A minibinder on the helical face of a DUF4911 domain protein

The target is a DUF4911 domain-containing protein from a Deltaproteobacteria bacterium: MPPLRSVQMNPETFKMKKHYLYIDPREIYFLKFILEGYDGLGVINTIDREKGLIRVVVPECQTEVFEMLVSALSEELRLIPADVEEGEGEVTTN
The binder is a 90-residue minibinder, which starts as: DERALLERLLRVYLRQADELREEVAEYPKASDELYEQAREFARDVKELYFALSSSGGVDYEEVREDIKRLRRQFIRVLMMLLREKQEAAQ

Predicted complex (target, then binder):
């Protein structure tokens, strides 16, 4: 969420969406660098460093900005959408 | 290496600028302002990229500030495009 210096968006614009991606693990630092530079675009977490599985949590109102960024990066960073099945993250981590 | 990192980032912005210009050019009802803003963004990215890649005495803090400005500019132009498309659909 942005700092308190500006008026907050209405509550429905704060909805967050999770994006799971595979990336070349050596490129995680570059994607983090890019995302830190975008004010409030998203938070990145490494789910499986060896496989290069990451999760980026993005405000729904910024989905199009994120999607254009991913499009511009996909060839260079080998970004591939990951199909995270509903059971994988819930059952195996318990 | 910070120069290499910033050069990689600006190449991404160049691709985004090209993509944005193509989307605006293919939109038949695009306003003159939208067209000018998309072209200005592309020009500003090219100028920063050229300055970074052709100069040895680069102030990287200033380049990072310019990059932040370019990101806000990109978002503004993209939002303008989306708003014009939504208004035309009404």
């Amino acid at each position: 969420m942005p700092p308190l210096r500006s008026v907050q968006m209405n509550p429905e614009t704060f909805k967050m969406k999770k994006h799971y991606l595979y990336i070349d693990p050596r490129e995680i630092y570059f994607l983090k660098f890019i995302l830190e530079g975008y004010d409030g675009l998203g938070v990145i977490n490494t789910i499986d460093r060896e496989k290069g599985l990451i999760r980026v949590v993005v405000p729904e109102c910024q989905t199009e900005v994120f999607e254009m960024l991913v499009s511009a990066l996909s060839e260079e960073l080998r970004l591939i959408p990951a199909d995270v099945e509903e059971g994988e993250g819930e059952v195996t981590t318990n | 290496d910070e120069r290499a990192l910033l050069e990689r980032l600006l190449r991404v912005y160049l691709r985004q600028a090209d993509e944005l210009r193509e989307e605006v050019a293919e939109y038949p009802k695009a306003s003159d302002e939208l067209y000018e803003q998309a072209r200005e963004f592309a020009r500003d990215v090219k100028e920063l990229y050229f300055a970074l890649s052709s100069s040895g005495g680069v102030d990287y803090e200033e380049v990072r500030e310019d990059i932040k400005r370019l990101r806000r500019q990109f978002i503004r132009v993209l939002m303008m495009l989306l708003r014009e498309k939504q208004e035309a659909a009404q």

The site is mostly helical. Target Tyr29, Phe30, Phe33 and Ile34 form one greasy patch, and Val65, Met68, Leu69, Ala72 and Leu73 form another. Acidic Glu27, Glu64 and Glu76 sit among them, and Tyr38 lies on a nearby loop. The binder meets this surface with its first and third helices. Nothing here was tested at the bench: the structures and the effects alike come from a structure prediction model.

Each mutant below is compared with the working design, meaning the best version so far. A swap enters the working design only when its mutant scores higher.

What happens if the polar Gln16, on the binder's first helix, becomes greasy through Q16M? The swap is predicted to be neutral, so the working design keeps Gln16. The glutamine hydrogen-bonds to target Tyr38, while Met16 packs against target Met68 and Leu69 instead. One plausible reading is that the polar contact lost and the greasy contact gained roughly cancel.

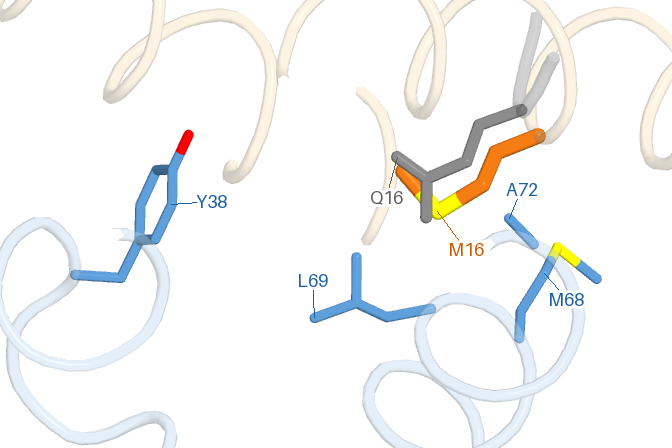
Q16M in close-up, with the old side chain gray, the new one orange and target residues Tyr38, Met68, Leu69 and Ala72 blue. Dashes in these pictures mark polar contacts in a single prediction; a bond that most other predictions lack is treated as absent in the text.

Can the greasy contacts be rebuilt at three places at once, with L5F/L78K/L82P? This mutant scores far below the working design and is dropped. Leu5 had packed against target Phe30 and Phe33, Leu78 against Glu64, Val65 and Met68, and Leu82 against Glu64. The model no longer places the binder with confidence, so there are no new contacts to read. Proline commonly disrupts helices, which may contribute, but the three swaps cannot be separated.

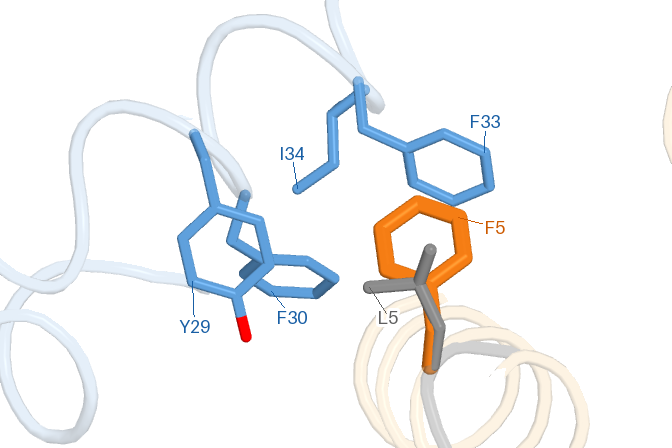
L5F laid onto the earlier design's pose, near target Tyr29, Phe30, Phe33 and Ile34.

Does Met16 fare differently in company, as Q16M/E19L/K68R? Together the three are predicted to strengthen binding, and all of them join the working design. Met16 packs against target Leu69. Leu19, one helical turn along, settles against Met68, Ser71 and Ala72, where Glu19 made only slight contact. Residue 68, on the third helix, has no steady target contact before or after. Swapping a charge for a greasy side chain beside Met68 and Ala72 probably helps, though Leu19 was not tried alone.

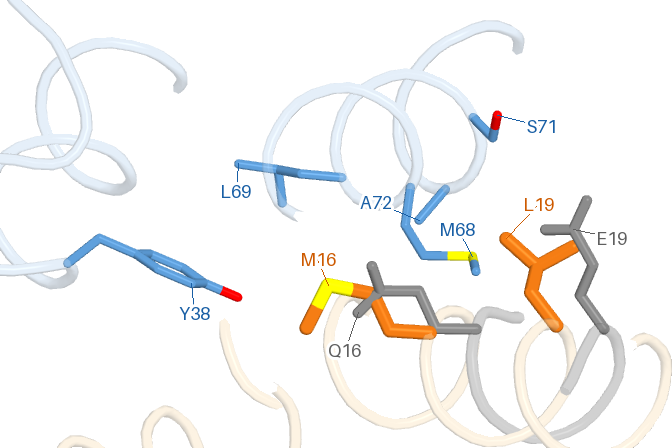
Q16M and E19L in close-up, with target Tyr38, Met68, Leu69, Ser71 and Ala72.

How does the interface take R15L/E23Y/L78H? It is predicted to be badly damaging, and the working design stays as it is. Arg15 had formed a salt bridge with target Glu76, and its side chain had hydrogen-bonded to the backbone of Ala72. Leu78 had packed on Val65 and Met68, while Glu23 only grazed Met68. No reliable pose remains. Leucine cannot replace arginine's charge, a likely part of the loss, but the blame stays shared.

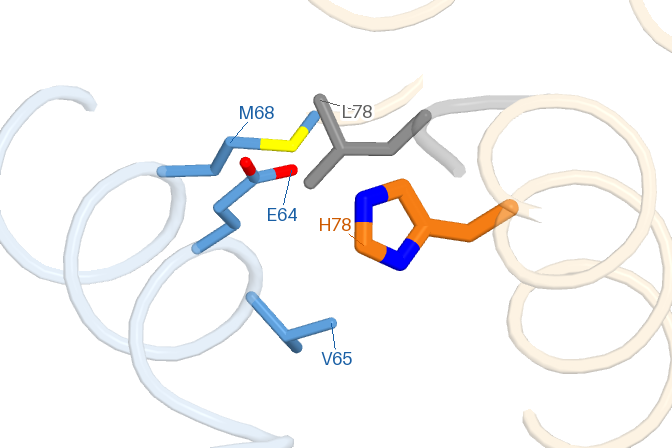
L78H in close-up, with target Glu64, Val65 and Met68.

What if the first helix trades charge for grease at one position and gains a ring at the next, with I75F added on the third helix: R8I/L9Y/I75F? The mutant scores far below the working design and is set aside. Arg8 had bridged to target Glu27 and Glu76 and hydrogen-bonded to Tyr29; Leu9 had packed on Phe33 and Ile34; Ile75 lightly touched Val65. The predicted binding pose is lost. Isoleucine cannot pair with the two acids, which may matter, but no single swap can be held responsible.

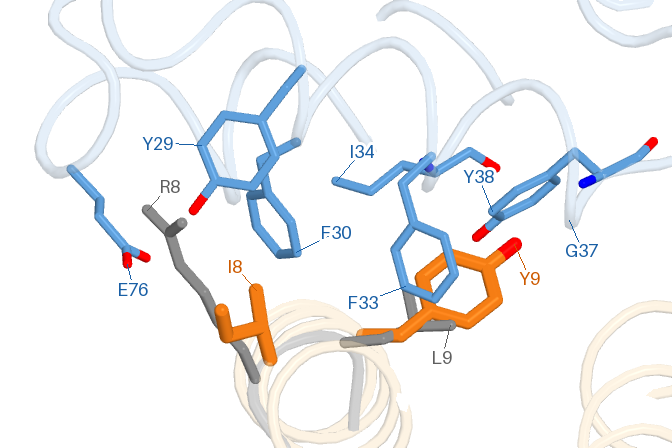
R8I and L9Y laid onto the earlier design's pose, near target Tyr29, Phe30, Phe33, Ile34, Gly37, Tyr38 and Glu76.

Is a positive charge at position 8 enough, if lysine supplies it in R8K/R71H/L78M? This combination is predicted to weaken binding greatly, so none of it is kept. Besides Arg8's contacts, the working design has Arg71 packing on target Tyr38 and bridging to Asp39, and Leu78 packing on Val65 and Met68. The model cannot settle on a pose for the mutant. Lysine keeps the charge of Arg8, so charge loss there cannot be the explanation, and the contacts do not show which swap hurts.

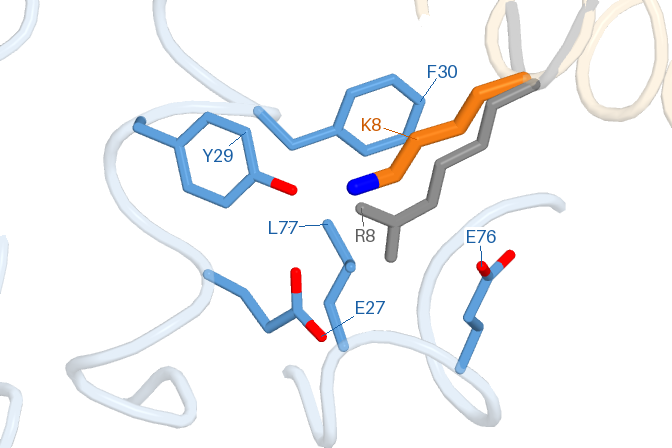
R8K laid onto the earlier design's pose, near target Glu27, Tyr29, Phe30, Glu76 and Leu77.

Could larger rings fill the site better, alongside a polar residue at position 9, in L9Q/M16F/M79Y? The mutant scores far below the working design, which is unchanged. Yet the contacts look healthy: Gln9 still packs on target Phe33 and Ile34, Phe16 keeps Leu69 and adds Ala72, and Tyr79 now packs on Val65. Gln9 does set a polar group against greasy neighbors, a possible cost, but the contacts alone do not account for so large a drop.

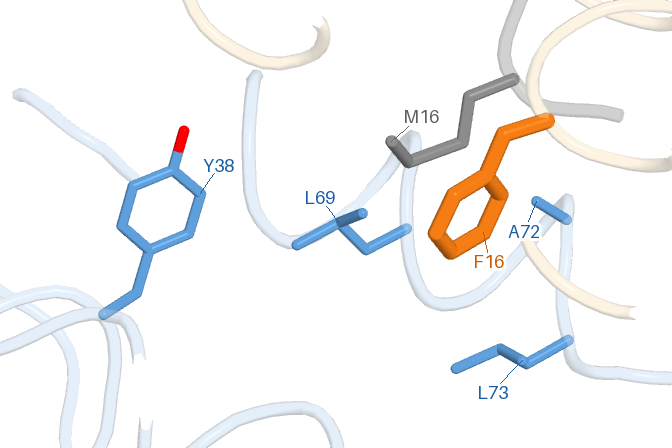
M16F in close-up, with target Tyr38, Leu69, Ala72 and Leu73.

What do smaller or more flexible side chains do on the third helix, in R68S/F74L/L78M? They are predicted to be damaging as a set, and they are not carried forward. Phe74 had packed on target Met68, and Leu74 has no steady contact. Met78 holds Val65 and Met68 and adds Glu64, while Ser68 barely reaches Gly37. Losing the aromatic ring's grip on Met68 is a reasonable suspect, though not an isolated one.

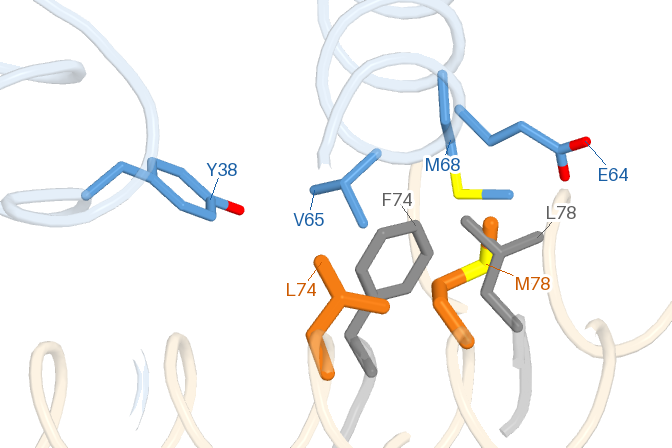
F74L and L78M in close-up, with target Tyr38, Glu64, Val65 and Met68.

How much rests on Arg15 by itself, tested with R15S? A great deal: the single swap is predicted to weaken binding severely, and Arg15 stays. Ser15 still packs on target Ala72, but the salt bridge with Glu76 and the hydrogen bond to Ala72's backbone are gone. Serine is short and uncharged, so losing those polar links is the likely cause.

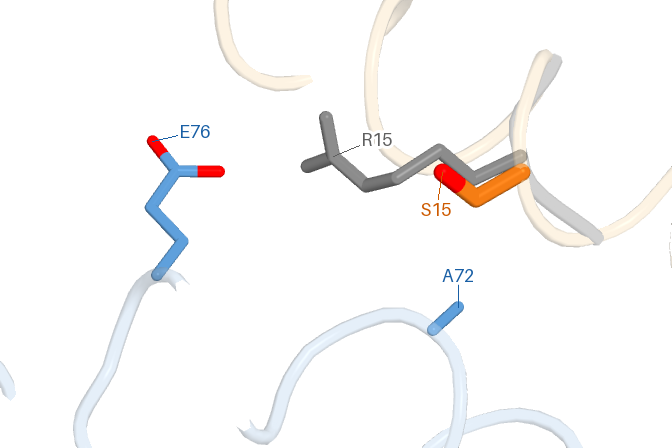
R15S in close-up, with target Ala72 and Glu76.

Can the positive charge move one turn along the helix, with R8Y/V12K/L19F? The mutant scores below the working design and is rejected. Lys12 does take up salt bridges with target Glu27 and Glu76, while Tyr8 hydrogen-bonds to Glu27 and packs on Phe30. Phe19 keeps Ser71 and Ala72 but loses Met68. The whole pose shifts, and Arg15 loses its hydrogen bond to Ala72's backbone. That loss may outweigh the new bridges, but the swaps are entangled.

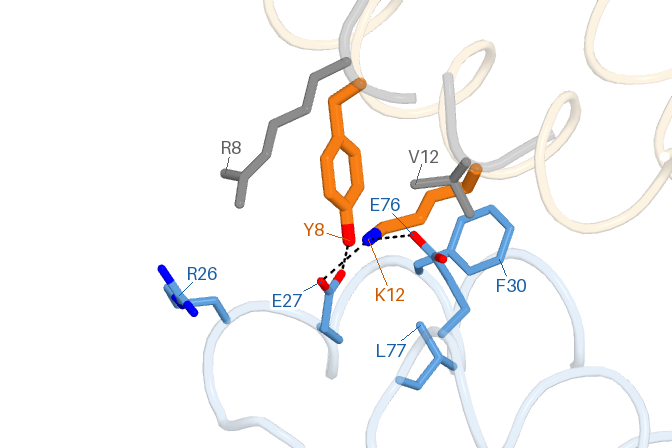
R8Y and V12K in the new pose, with the old binder laid onto it, near target Arg26, Glu27, Phe30, Glu76 and Leu77.

Will a small polar residue serve at position 8, in R8T/E23L/L78F? The prediction is strongly unfavorable, and the working design is untouched. Arg8's bridges to target Glu27 and Glu76, Glu23's light touch on Met68 and Leu78's packing on Val65 and Met68 all give way to a pose the model does not trust. Threonine has no charge to offer the two acids, a probable handicap, but the other swaps may share the cost.

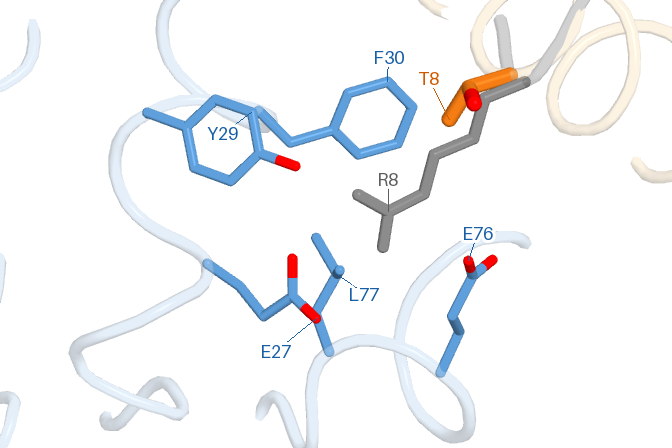
R8T laid onto the earlier design's pose, near target Glu27, Tyr29, Phe30, Glu76 and Leu77.

What does an acid do near the target's loop, with Y13E alone? It is predicted to be advantageous, and Glu13 joins the working design. Tyr13, on the first helix, only brushed target Tyr38; Glu13 hydrogen-bonds to it. That new polar link is the likeliest source of the gain, helped perhaps by added packing of Val12 on Ile34 and Met16 on Met68.

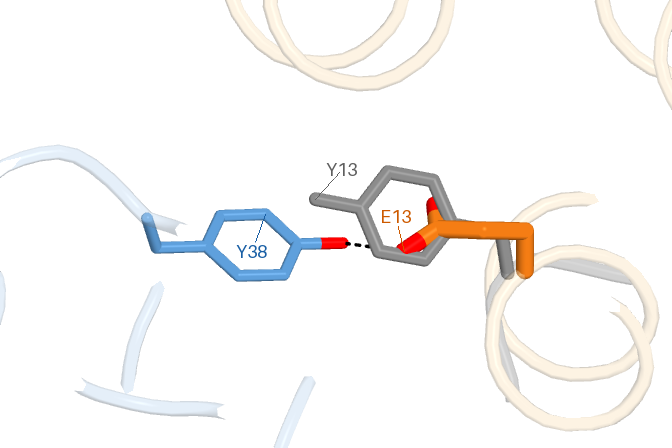
Y13E in close-up, with target Tyr38.

Does the greasy patch accept L9F/V12T, with L82K added on the third helix? The mutant is predicted to be tolerated, scoring level with the working design, so nothing changes. Phe9 gives up target Phe30 and picks up Gly37, Thr12 also lets go of Phe30 but keeps Ile34 and Leu73, and Lys82 still packs on Glu64. Contacts largely persist, which fits the flat result.

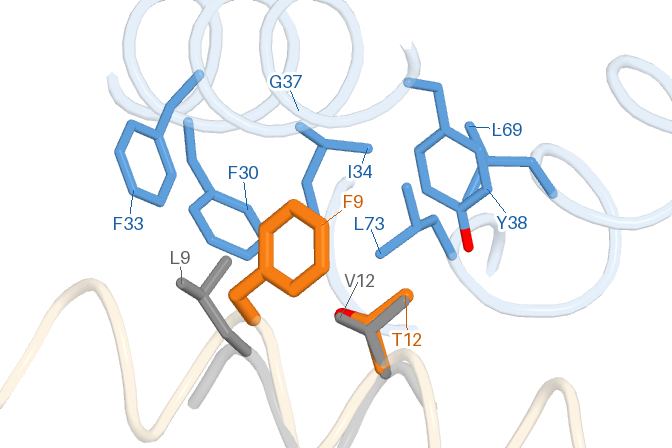
L9F and V12T in close-up, with target Phe30, Phe33, Ile34, Gly37, Tyr38, Leu69 and Leu73.

Is the charge of Arg71, on the third helix, needed? R71Q is predicted to make no real difference, and Arg71 remains by default. Both side chains pack on target Gly37 and Tyr38. Glutamine is polar but uncharged, so the charge itself seems to matter little here.

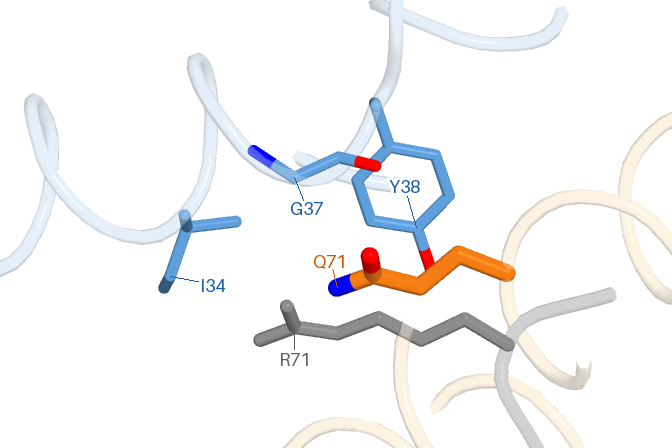
R71Q in close-up, with target Ile34, Gly37 and Tyr38.

What if the same position turns aromatic, through R71F? This one scores below the working design and is passed over. Phe71 reaches target Leu41 and Val65 and keeps Tyr38, but elsewhere Leu5 loses Phe30, Val12 loses Ile34 and Met16 loses Met68. The bulky ring may gain its own contacts at the expense of the first helix's.

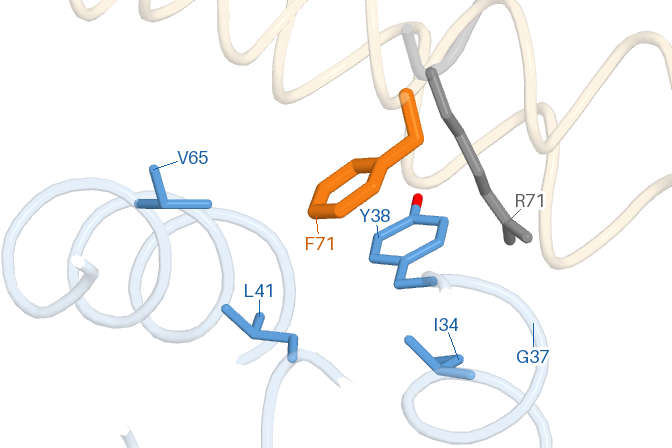
R71F in close-up, with target Ile34, Gly37, Tyr38, Leu41 and Val65.

Can the first helix be loosened, with D1S/L5M/L9A? The trio is predicted to strengthen binding, and all three enter the working design. Met5 keeps target Phe30 and Phe33 and adds Tyr29, perhaps because methionine is long and flexible. Ala9 only grazes Phe30, Phe33 and Ile34, where Leu9 had packed firmly, and residue 1 has no steady contact either way. The contacts do not explain why the smaller Ala9 is acceptable, and the gain belongs to the set.

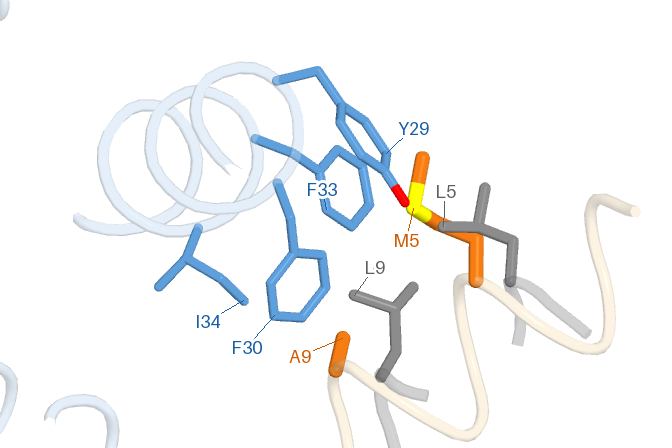
L5M and L9A in close-up, with target Tyr29, Phe30, Phe33 and Ile34.

Would a branched side chain do as well at position 16, with M16I? It scores about level with the working design, so Met16 stays. Ile16 keeps target Ala72 but drops Met68 and Leu69. Leu20 picks up Met68, and Phe74 gains Tyr38 and Val65, which may compensate.

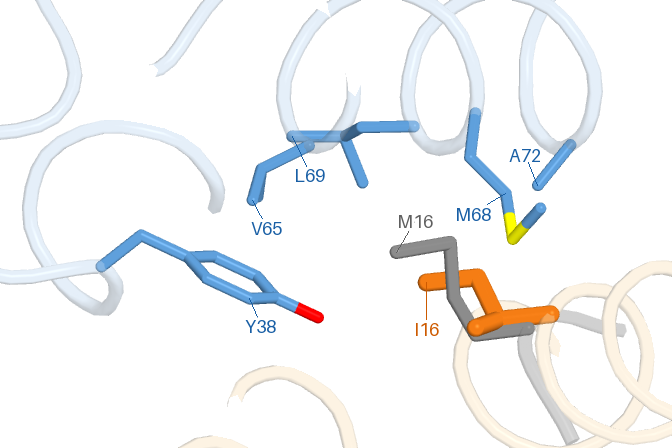
M16I in close-up, with target Tyr38, Val65, Met68, Leu69 and Ala72.

Do two added rings improve the edges, in E23D/R64F/L82F? They are predicted to be damaging together, and the working design stands. Phe64 packs on target Phe33, which Arg64 barely touched, and Phe82 keeps Leu82's contact with Glu64. Asp23, one carbon shorter than glutamate, only skims Met68. That weaker contact is the one visible loss, and it may not be the whole story.

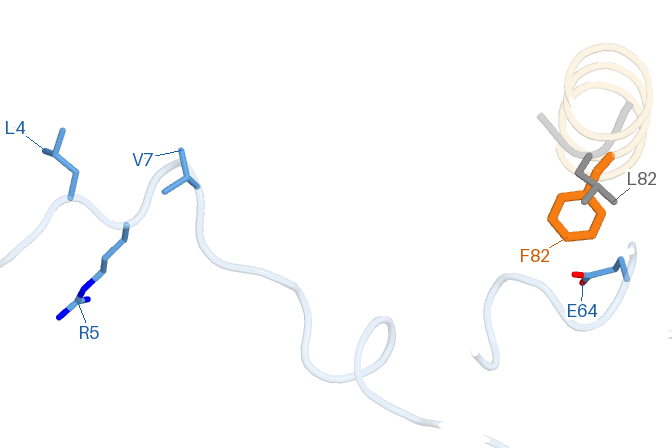
L82F in close-up, with target Leu4, Arg5, Val7 and Glu64.

The best design overall therefore carries D1S/L5M/L9A/Y13E/Q16M/E19L/K68R and scores far above the start, with a confidently predicted interface: SERAMLERALRVELRMADLLREEVAEYPKASDELYEQAREFARDVKELYFALSSSGGVDYEEVREDIRRLRRQFIRVLMMLLREKQEAAQ

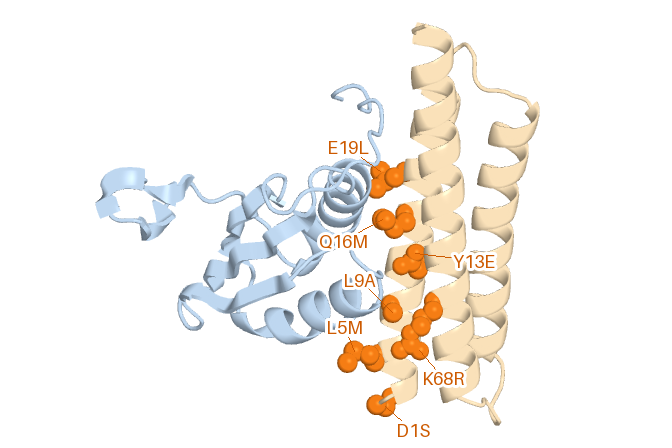
The whole final complex, with the target pale blue, the binder pale orange and the side chains that differ from the start as orange spheres.

What does this target want from a binder? The predictions favor a first helix that does most of the work. Position 15 has the clearest demand: an arginine that can reach Glu76 and the backbone of Ala72, since serine alone costs a great deal. Arginine also looks best at position 8, facing Glu27 and Glu76; isoleucine, lysine, tyrosine and threonine all sit in losing mutants, though never alone. At position 13, glutamate suits Tyr38.

Between these polar anchors, the site favors greasy side chains of moderate size. Methionine at position 5 and leucine at 19 belong to winning sets, and position 16 accepts glutamine, methionine or isoleucine about equally when changed alone. Position 9 tolerates more than its contacts suggest, with alanine in a winning set and phenylalanine in a neutral one.

On the third helix, Phe74 and Leu78 are best left alone: every mutant that changes either one loses, though always with other swaps present. Position 71 takes arginine or glutamine, but not phenylalanine. The main things to avoid are removing Arg15, putting a bulky ring at 71, and assuming that more contacts mean stronger predicted binding.